The target was a hemerythrin domain-containing protein from Sphingomonadaceae.

Target sequence: MQKYETLITEHDHLDMLAERLSLTVGGRPDVEAAVHARSSLSMALNDHIEREDRRLYDGLIRKRDDGSPAAAALFHESFADLAACWDAYLHDWDADCIGIDWASFAEETVMMMERLRARIAEENGLLYRRALPRGRTPLPSTA

Starting binder sequence: SMTDDEGREKFKALQKQQAAGEITAEETLEKVDEIEEAIEDPEEQAAFREFAKPRKRTVRAKL

The predicted pose of the binder on its target:
Amino acid sequence: MQKYETLITEHDHLDMLAERLSLTVGGRPDVEAAVHARSSLSMALNDHIEREDRRLYDGLIRKRDDGSPAAAALFHESFADLAACWDAYLHDWDADCIGIDWASFAEETVMMMERLRARIAEENGLLYRRALPRGRTPLPSTA
Amino acid sequence: SMTDDEGREKFKALQKQQAAGEITAEETLEKVDEIEEAIEDPEEQAAFREFAKPRKRTVRAKL
């Protein structure tokens, strides 16, 4: 009953942490602050993916009786692509490399955060369409 | 033959050597070009080239 509310709450938290990391890398070079902000996001993302995998397993095995495709399959595919990009990004940017080339690190971090936030927005859109009863205020989230 | 992942690790090691003063920016760029040439798979070579492109700008700024 609360699966989609929990996912939306986790998405809001990830979005906040992504914004914070983007702001951090947009300021003066500060490797320790960037590693700390990125570590906070990485922990939250890993926890979210692990919990989402459990929910996807339930959705894939216990198909809804109304015959609709499980929303979990769409979310899993979106985050699998992002998880691979995230792993490559983390591997490319250890603390020494961040210190050596802050400019490239900042540029790639902003791009990675844009990818994450775009995927979150897409998944939230799907969750709102499935979760909201007819007649609730639509979310005018994109301009 | 060298993969994109192996090339990225070698490039990062070269940048650390350059930062330590062990090799020059010119030597770093030459070795990076050798890495790219050693990648035989065209898709892997293209991925390495895109990885290297912005980082070469930082290497060149030290010339």

Nothing here was measured in an experiment; every structure and every effect on binding is a computational prediction.

## Step 1: Arg55

We began in the binder's third helix, changing Arg55 to Lys, and computed binding went down sharply. Arginine had rested against the target's Trp93 and formed a salt bridge with its Glu108. With lysine, the binder could not be placed reliably. The charge was preserved, so this arrangement probably depended on arginine's reach or its broad, flat tip.

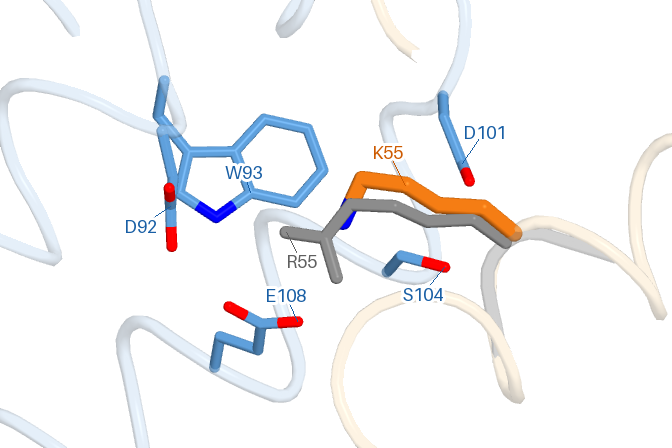
Arg55 to Lys, overlaid on the earlier pose near Trp93 and Glu108, with the old side chain gray, the new one orange and target residues blue. Each close-up shows one of several predicted models, with close polar atoms joined by dashes; the discussion ignores those that don't recur across predictions.

## Step 2: Lys12, Lys16 and Arg55

Together, Lys12 to Arg, Lys16 to Glu and Arg55 to Glu were predicted to be deleterious. In the binder's first helix, Lys12 had hydrogen-bonded to the backbone of the target's His91, and Lys16 had paired with its Asp94. No dependable pose emerged. The new glutamates may have been repelled by Asp94 and Glu108, though the substitutions were not separated.

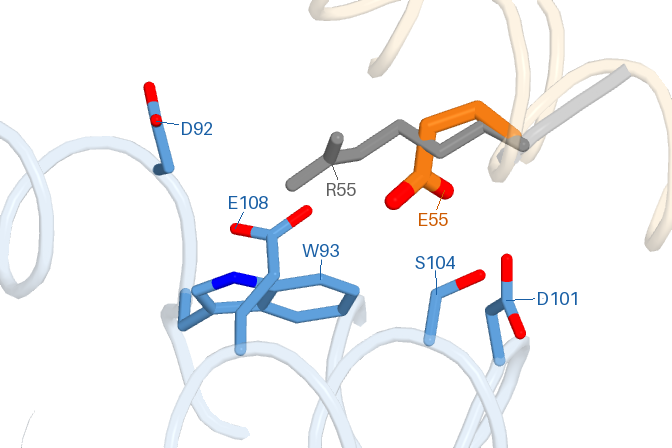
Arg55 to Glu, superimposed on the earlier pose beside the target's Trp93 and Glu108.

## Step 3: Pro54

With Pro54 to Arg, in the third helix, computed binding went up. Proline had only grazed the target. Arginine lay along the target's Ser104, Glu107 and Glu108, with salt bridges to the glutamates and a backbone hydrogen bond involving Ser104. The binder's Arg55 also picked up the target's Asp92. A long, positive side chain seemed well matched to this acidic patch, and the variant became the baseline.

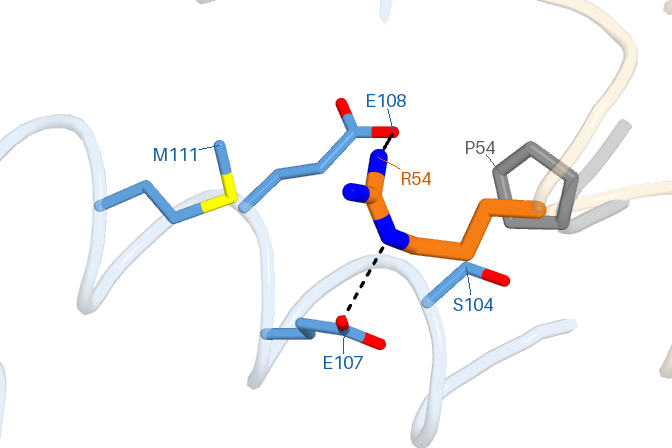
Pro54 to Arg, with the target's Ser104, Glu107, Glu108 and Met111.

## Step 4: Gln15, Lys16 and Arg55

Next came Gln15 to Ala, Lys16 to Glu and Arg55 to Ile, a set predicted to be strongly deleterious. The binder's position became uncertain. Gln15 had made little contact, so the likelier causes were the reversed charge facing the target's Asp94 and the loss of Arg55's salt bridges.

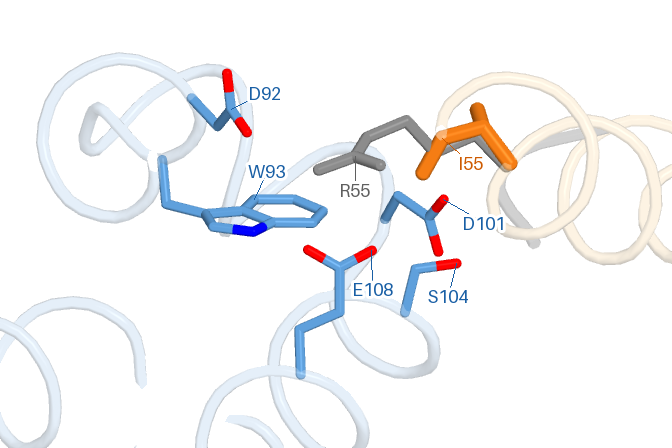
Arg55 to Ile, laid onto the earlier pose near the target's Asp92, Trp93 and Glu108.

## Step 5: Arg55

On the baseline carrying Arg54, Arg55 to Lys sent computed binding far down. Arg55 had linked the target's Asp92 and Glu108, and lysine left no trustworthy pose. The neighbouring arginine apparently could not compensate.

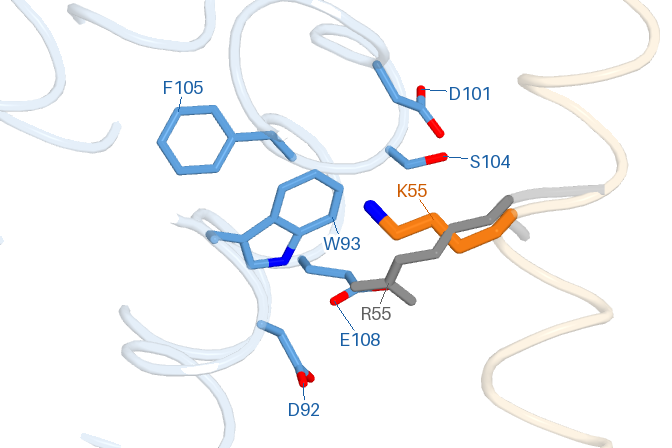
Arg55 to Lys, overlaid on the earlier pose with the target's Asp92, Trp93 and Glu108.

## Step 6: Lys12, Lys16 and Arg57

Lys12 to Glu, Lys16 to Gln and Arg57 to Trp were jointly predicted to be highly deleterious. Arg57, in the third helix, had paired with the target's Glu107, and the lysines had held the stretch around its Asp92 and Asp94. The complex could no longer be modelled with confidence, plausibly because so much positive charge was removed opposite an acidic surface.

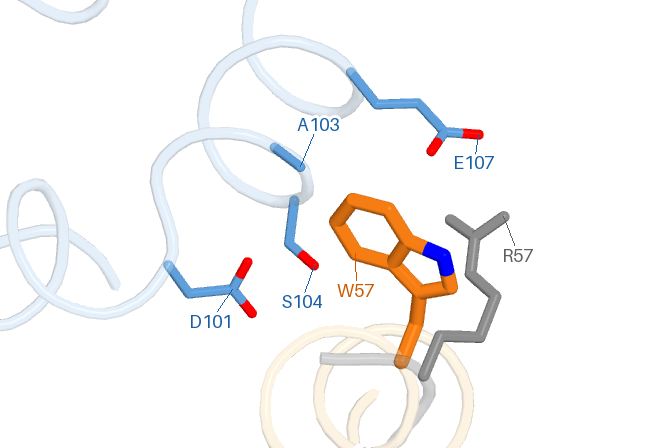
Arg57 to Trp, placed on the earlier pose near the target's Ser104 and Glu107.

## Step 7: Gln15

Gln15 to Val, in the first helix, was predicted to be beneficial. Glutamine had brushed the target's Ile100 and Asp101, and valine merely brushed Ile100, so direct contact hardly explained the gain. Elsewhere, the binder's Lys12 gained a salt bridge to Asp94, Lys16 settled against Asp96, and Glu9 against His91. Perhaps the helix sat slightly differently. Val15 joined the baseline.

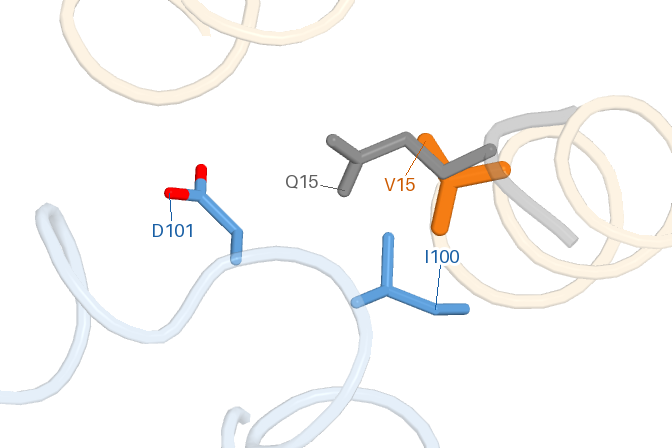
Gln15 to Val beside the target's Ile100 and Asp101.

## Step 8: Arg55

With Val15 in place, Arg55 to Lys brought computed binding down steeply. No convincing pose replaced the one in which arginine met the target's Asp92, Trp93 and Glu108. This baseline still seemed to need arginine there.

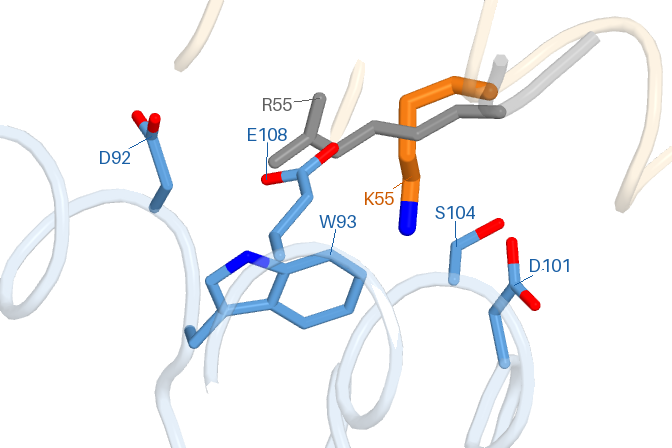
Arg55 to Lys, superimposed on the earlier pose near the target's Asp92, Trp93 and Glu108.

## Step 9: Phe51

The third-helix substitution Phe51 to Arg was predicted to be very deleterious. Phenylalanine had leaned on the target's Asp92, whereas arginine only skimmed Cys85, Ala88, Asp92 and Glu108. The binder's Arg55 also lost its salt bridges to Asp92 and Glu108. The arginines may have competed for the same acidic groups.

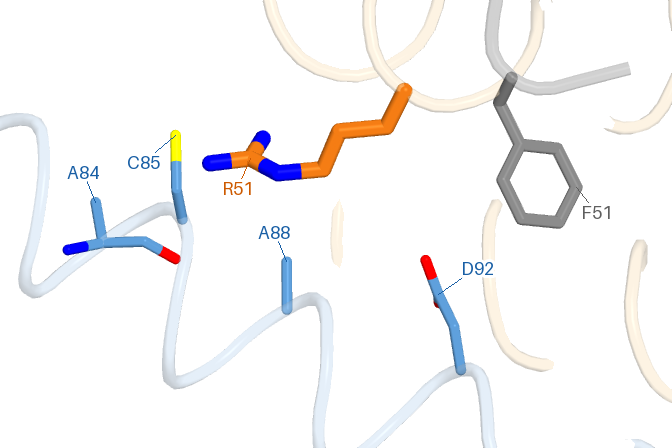
Phe51 to Arg among the target's Ala84, Cys85, Ala88 and Asp92.

## Step 10: Thr58

Computed binding went down a long way with Thr58 to Ile, further along the third helix. Threonine had touched and hydrogen-bonded to the target's Asp101, and the variant had no reliable placement. Isoleucine is also branched but is larger and lacks a hydroxyl, suggesting that a small polar group mattered.

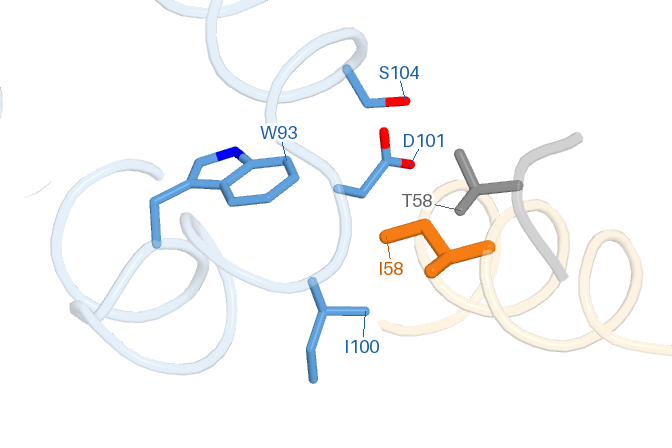
Thr58 to Ile near the target's Ile100, Asp101 and Ser104.

## Step 11: Arg55

For Arg55 to Trp, the predicted effect was strongly deleterious. The binding arrangement was left unresolved. Tryptophan could in principle lie against the target's Trp93, but it is bulky and uncharged, and presumably could not replace arginine's pairing with Asp92 and Glu108.

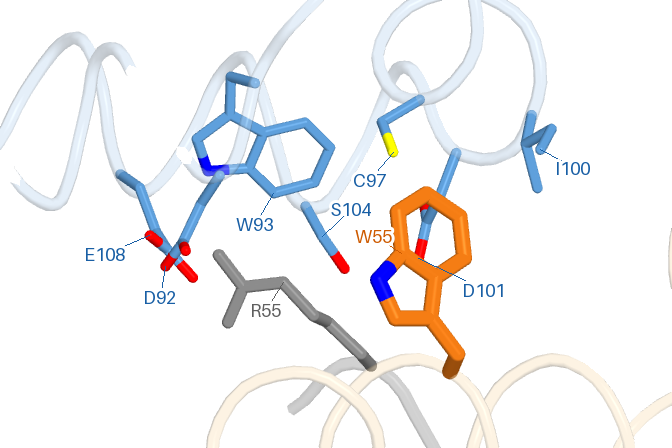
Arg55 to Trp, with the target's Asp92, Trp93 and Glu108.

## Step 12: Val15, Phe51 and Arg55

When Val15 to Phe, Phe51 to Arg and Arg55 to Lys were combined, computed binding went up greatly. Where valine had scarcely reached the target, Phe15 covered its Cys97, Ile100 and Asp101. Arg51 rested on Ala88 instead of Asp92. Lys55 gave up arginine's salt bridges but kept Trp93, touched Cys97 and hydrogen-bonded to the backbone of Asp92. The binder's Lys16 added a salt bridge to Asp96.

Arg51 and Lys55 had each been unfavourable alone. Perhaps lysine eased competition with Arg51 while phenylalanine steadied the first helix, but Phe15 was never tried alone, so the credit belonged to the combination. All three entered the baseline.

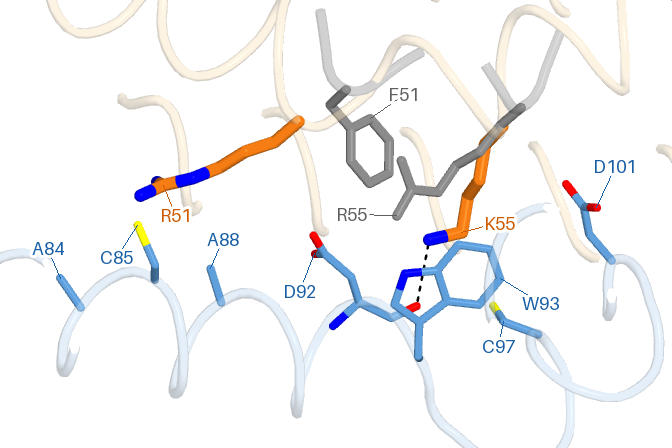
Arg55 to Lys and Phe51 to Arg, with the target's Ala88, Asp92, Trp93 and Cys97.

## Step 13: Arg8

Arg8 to Met, in the first helix, was predicted to be roughly neutral. Methionine stayed against the target's Asp92 but lost arginine's salt bridge there and its contact with Ala88. The binder's Arg51 now paired with Asp92 and hydrogen-bonded to His91, which may have offset the loss. The baseline kept Arg8.

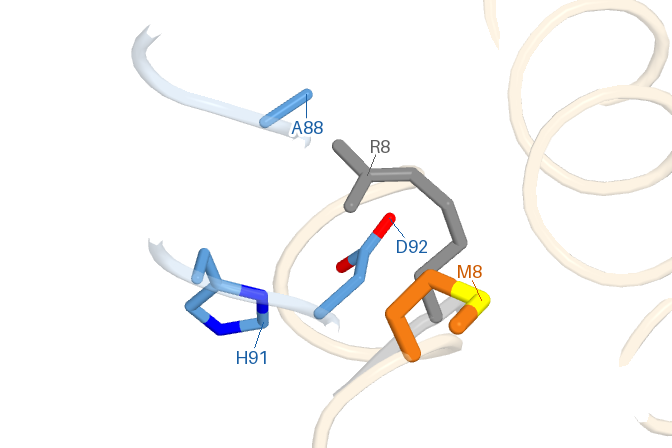
Arg8 to Met near the target's Ala88, His91 and Asp92.

## Step 14: Ala19

Changing Ala19 to Trp, later in the same helix, drove computed binding down markedly. Either side chain touched the target's Ile100, but with tryptophan the binder's Arg8 and Lys12 no longer nestled against Asp92, nor Phe15 against Asp101. The large ring probably nudged the helix out of position. Ala19 stayed.

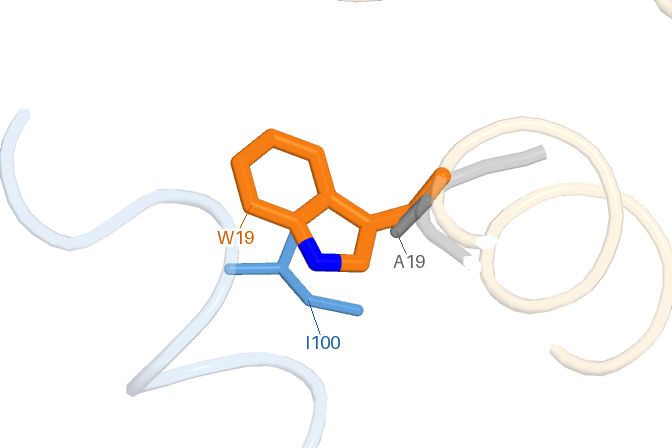
Ala19 to Trp beside the target's Ile100.

## Step 15: Lys16, Arg54 and Thr58

Lys16 to Phe, Arg54 to Gly and Thr58 to Glu came together and were predicted to be severely deleterious. No credible pose was found. The set removed side chains that had paired with the target's Asp94, Asp96, Glu107 and Glu108, and put an acid opposite its Asp101. Any of these changes could have contributed.

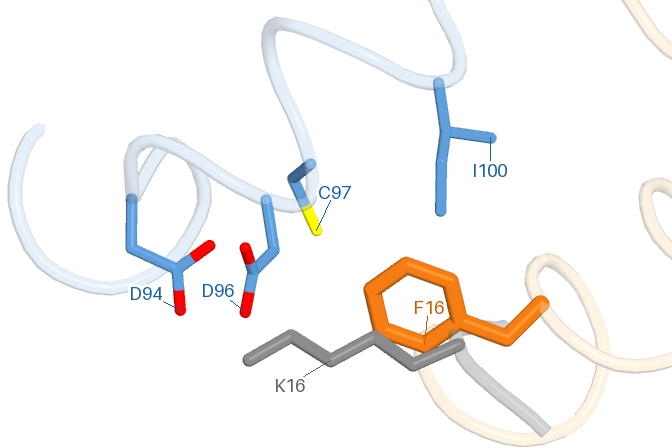
Lys16 to Phe, laid onto the earlier pose near the target's Asp94, Asp96, Cys97 and Ile100.

## Step 16: Arg57

After Arg57 to His, computed binding went down substantially. Arginine had hydrogen-bonded to the target's Ser104 and paired with Glu107, while histidine kept no consistent contact. Being shorter and mostly uncharged, it likely could not do the same job.

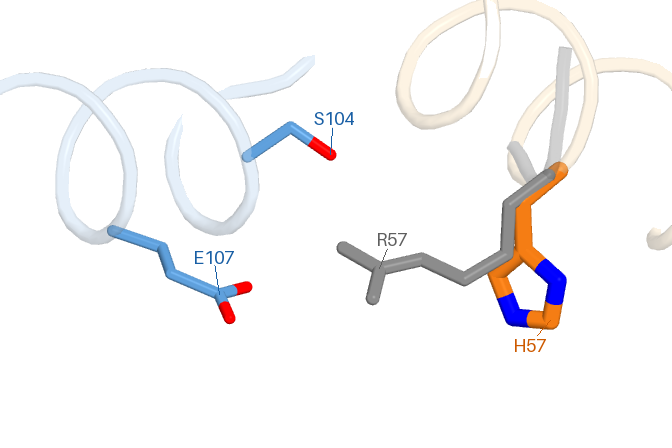
Arg57 to His, with the target's Ser104 and Glu107.

## Step 17: Arg54

Arg54 to His was predicted to be deleterious by a wide margin. Arginine had stretched across the target's Ser104, Glu107 and Glu108, and with histidine the pose was in doubt. As with the original proline, insufficient reach and charge were a plausible explanation.

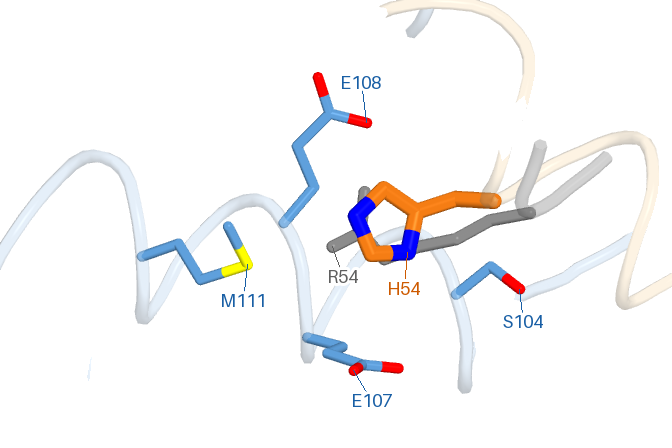
Arg54 to His, overlaid on the earlier pose near the target's Ser104, Glu107 and Glu108.

## Step 18: Lys55

With Lys55 to Ala, computed binding went down heavily, and the binder had no well-defined placement. Alanine could offer neither lysine's hydrogen bond to the target's Asp92 backbone nor its long contact with Trp93 and Cys97. The position apparently still needed a long, basic side chain.

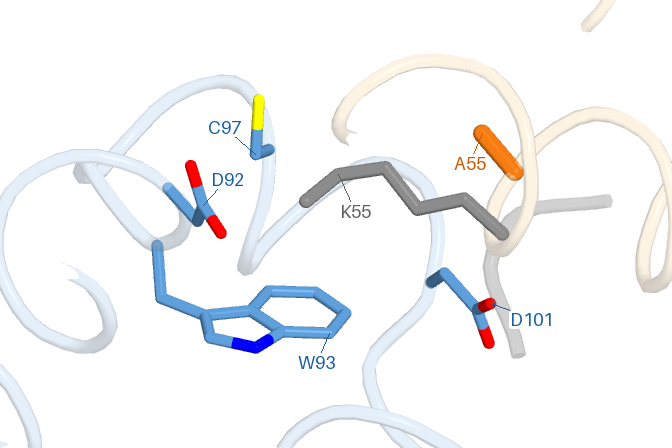
Lys55 to Ala, superimposed on the earlier pose near the target's Asp92, Trp93 and Cys97.

## What the predictions favoured

The best design came from step 12. It differed from the start by Gln15 to Phe, Phe51 to Arg, Pro54 to Arg and Arg55 to Lys, and had far better predicted binding and a confidently modelled interface.

Final binder sequence: SMTDDEGREKFKALFKQQAAGEITAEETLEKVDEIEEAIEDPEEQAAFRERAKRKKRTVRAKL

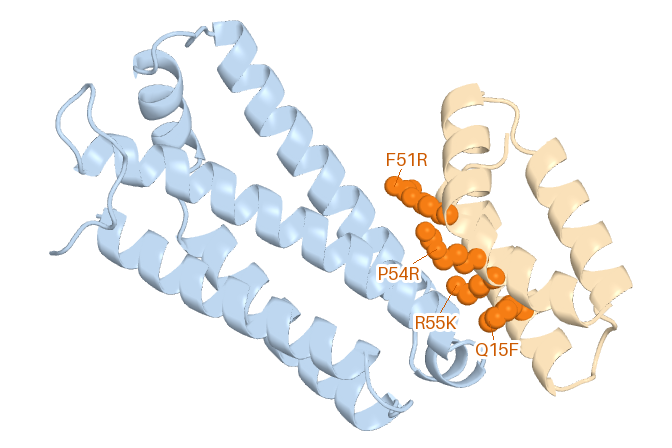
The whole final complex, with the target pale blue, the binder pale orange and the side chains that differ from the start as orange spheres.

The predictions favoured long, positive side chains against this acidic surface. The binder's Arg54 and Arg57 served the target's Ser104, Glu107 and Glu108 patch, while Lys12 and Lys16, changed only alongside other substitutions, held the region from His91 to Cys97. Position 55 needed a basic residue against Trp93: arginine in the earlier baselines, and lysine only in company with Phe15 and Arg51.

Around the target's Ile100 and Asp101, the favoured design had an aromatic ring at 15, a small residue at 19 and a hydroxyl at 58. Position 8 tolerated methionine. The predictions argued against bulk at 19, a purely nonpolar residue at 58, histidine at 54 or 57, and sets of substitutions that put acids opposite the target's own.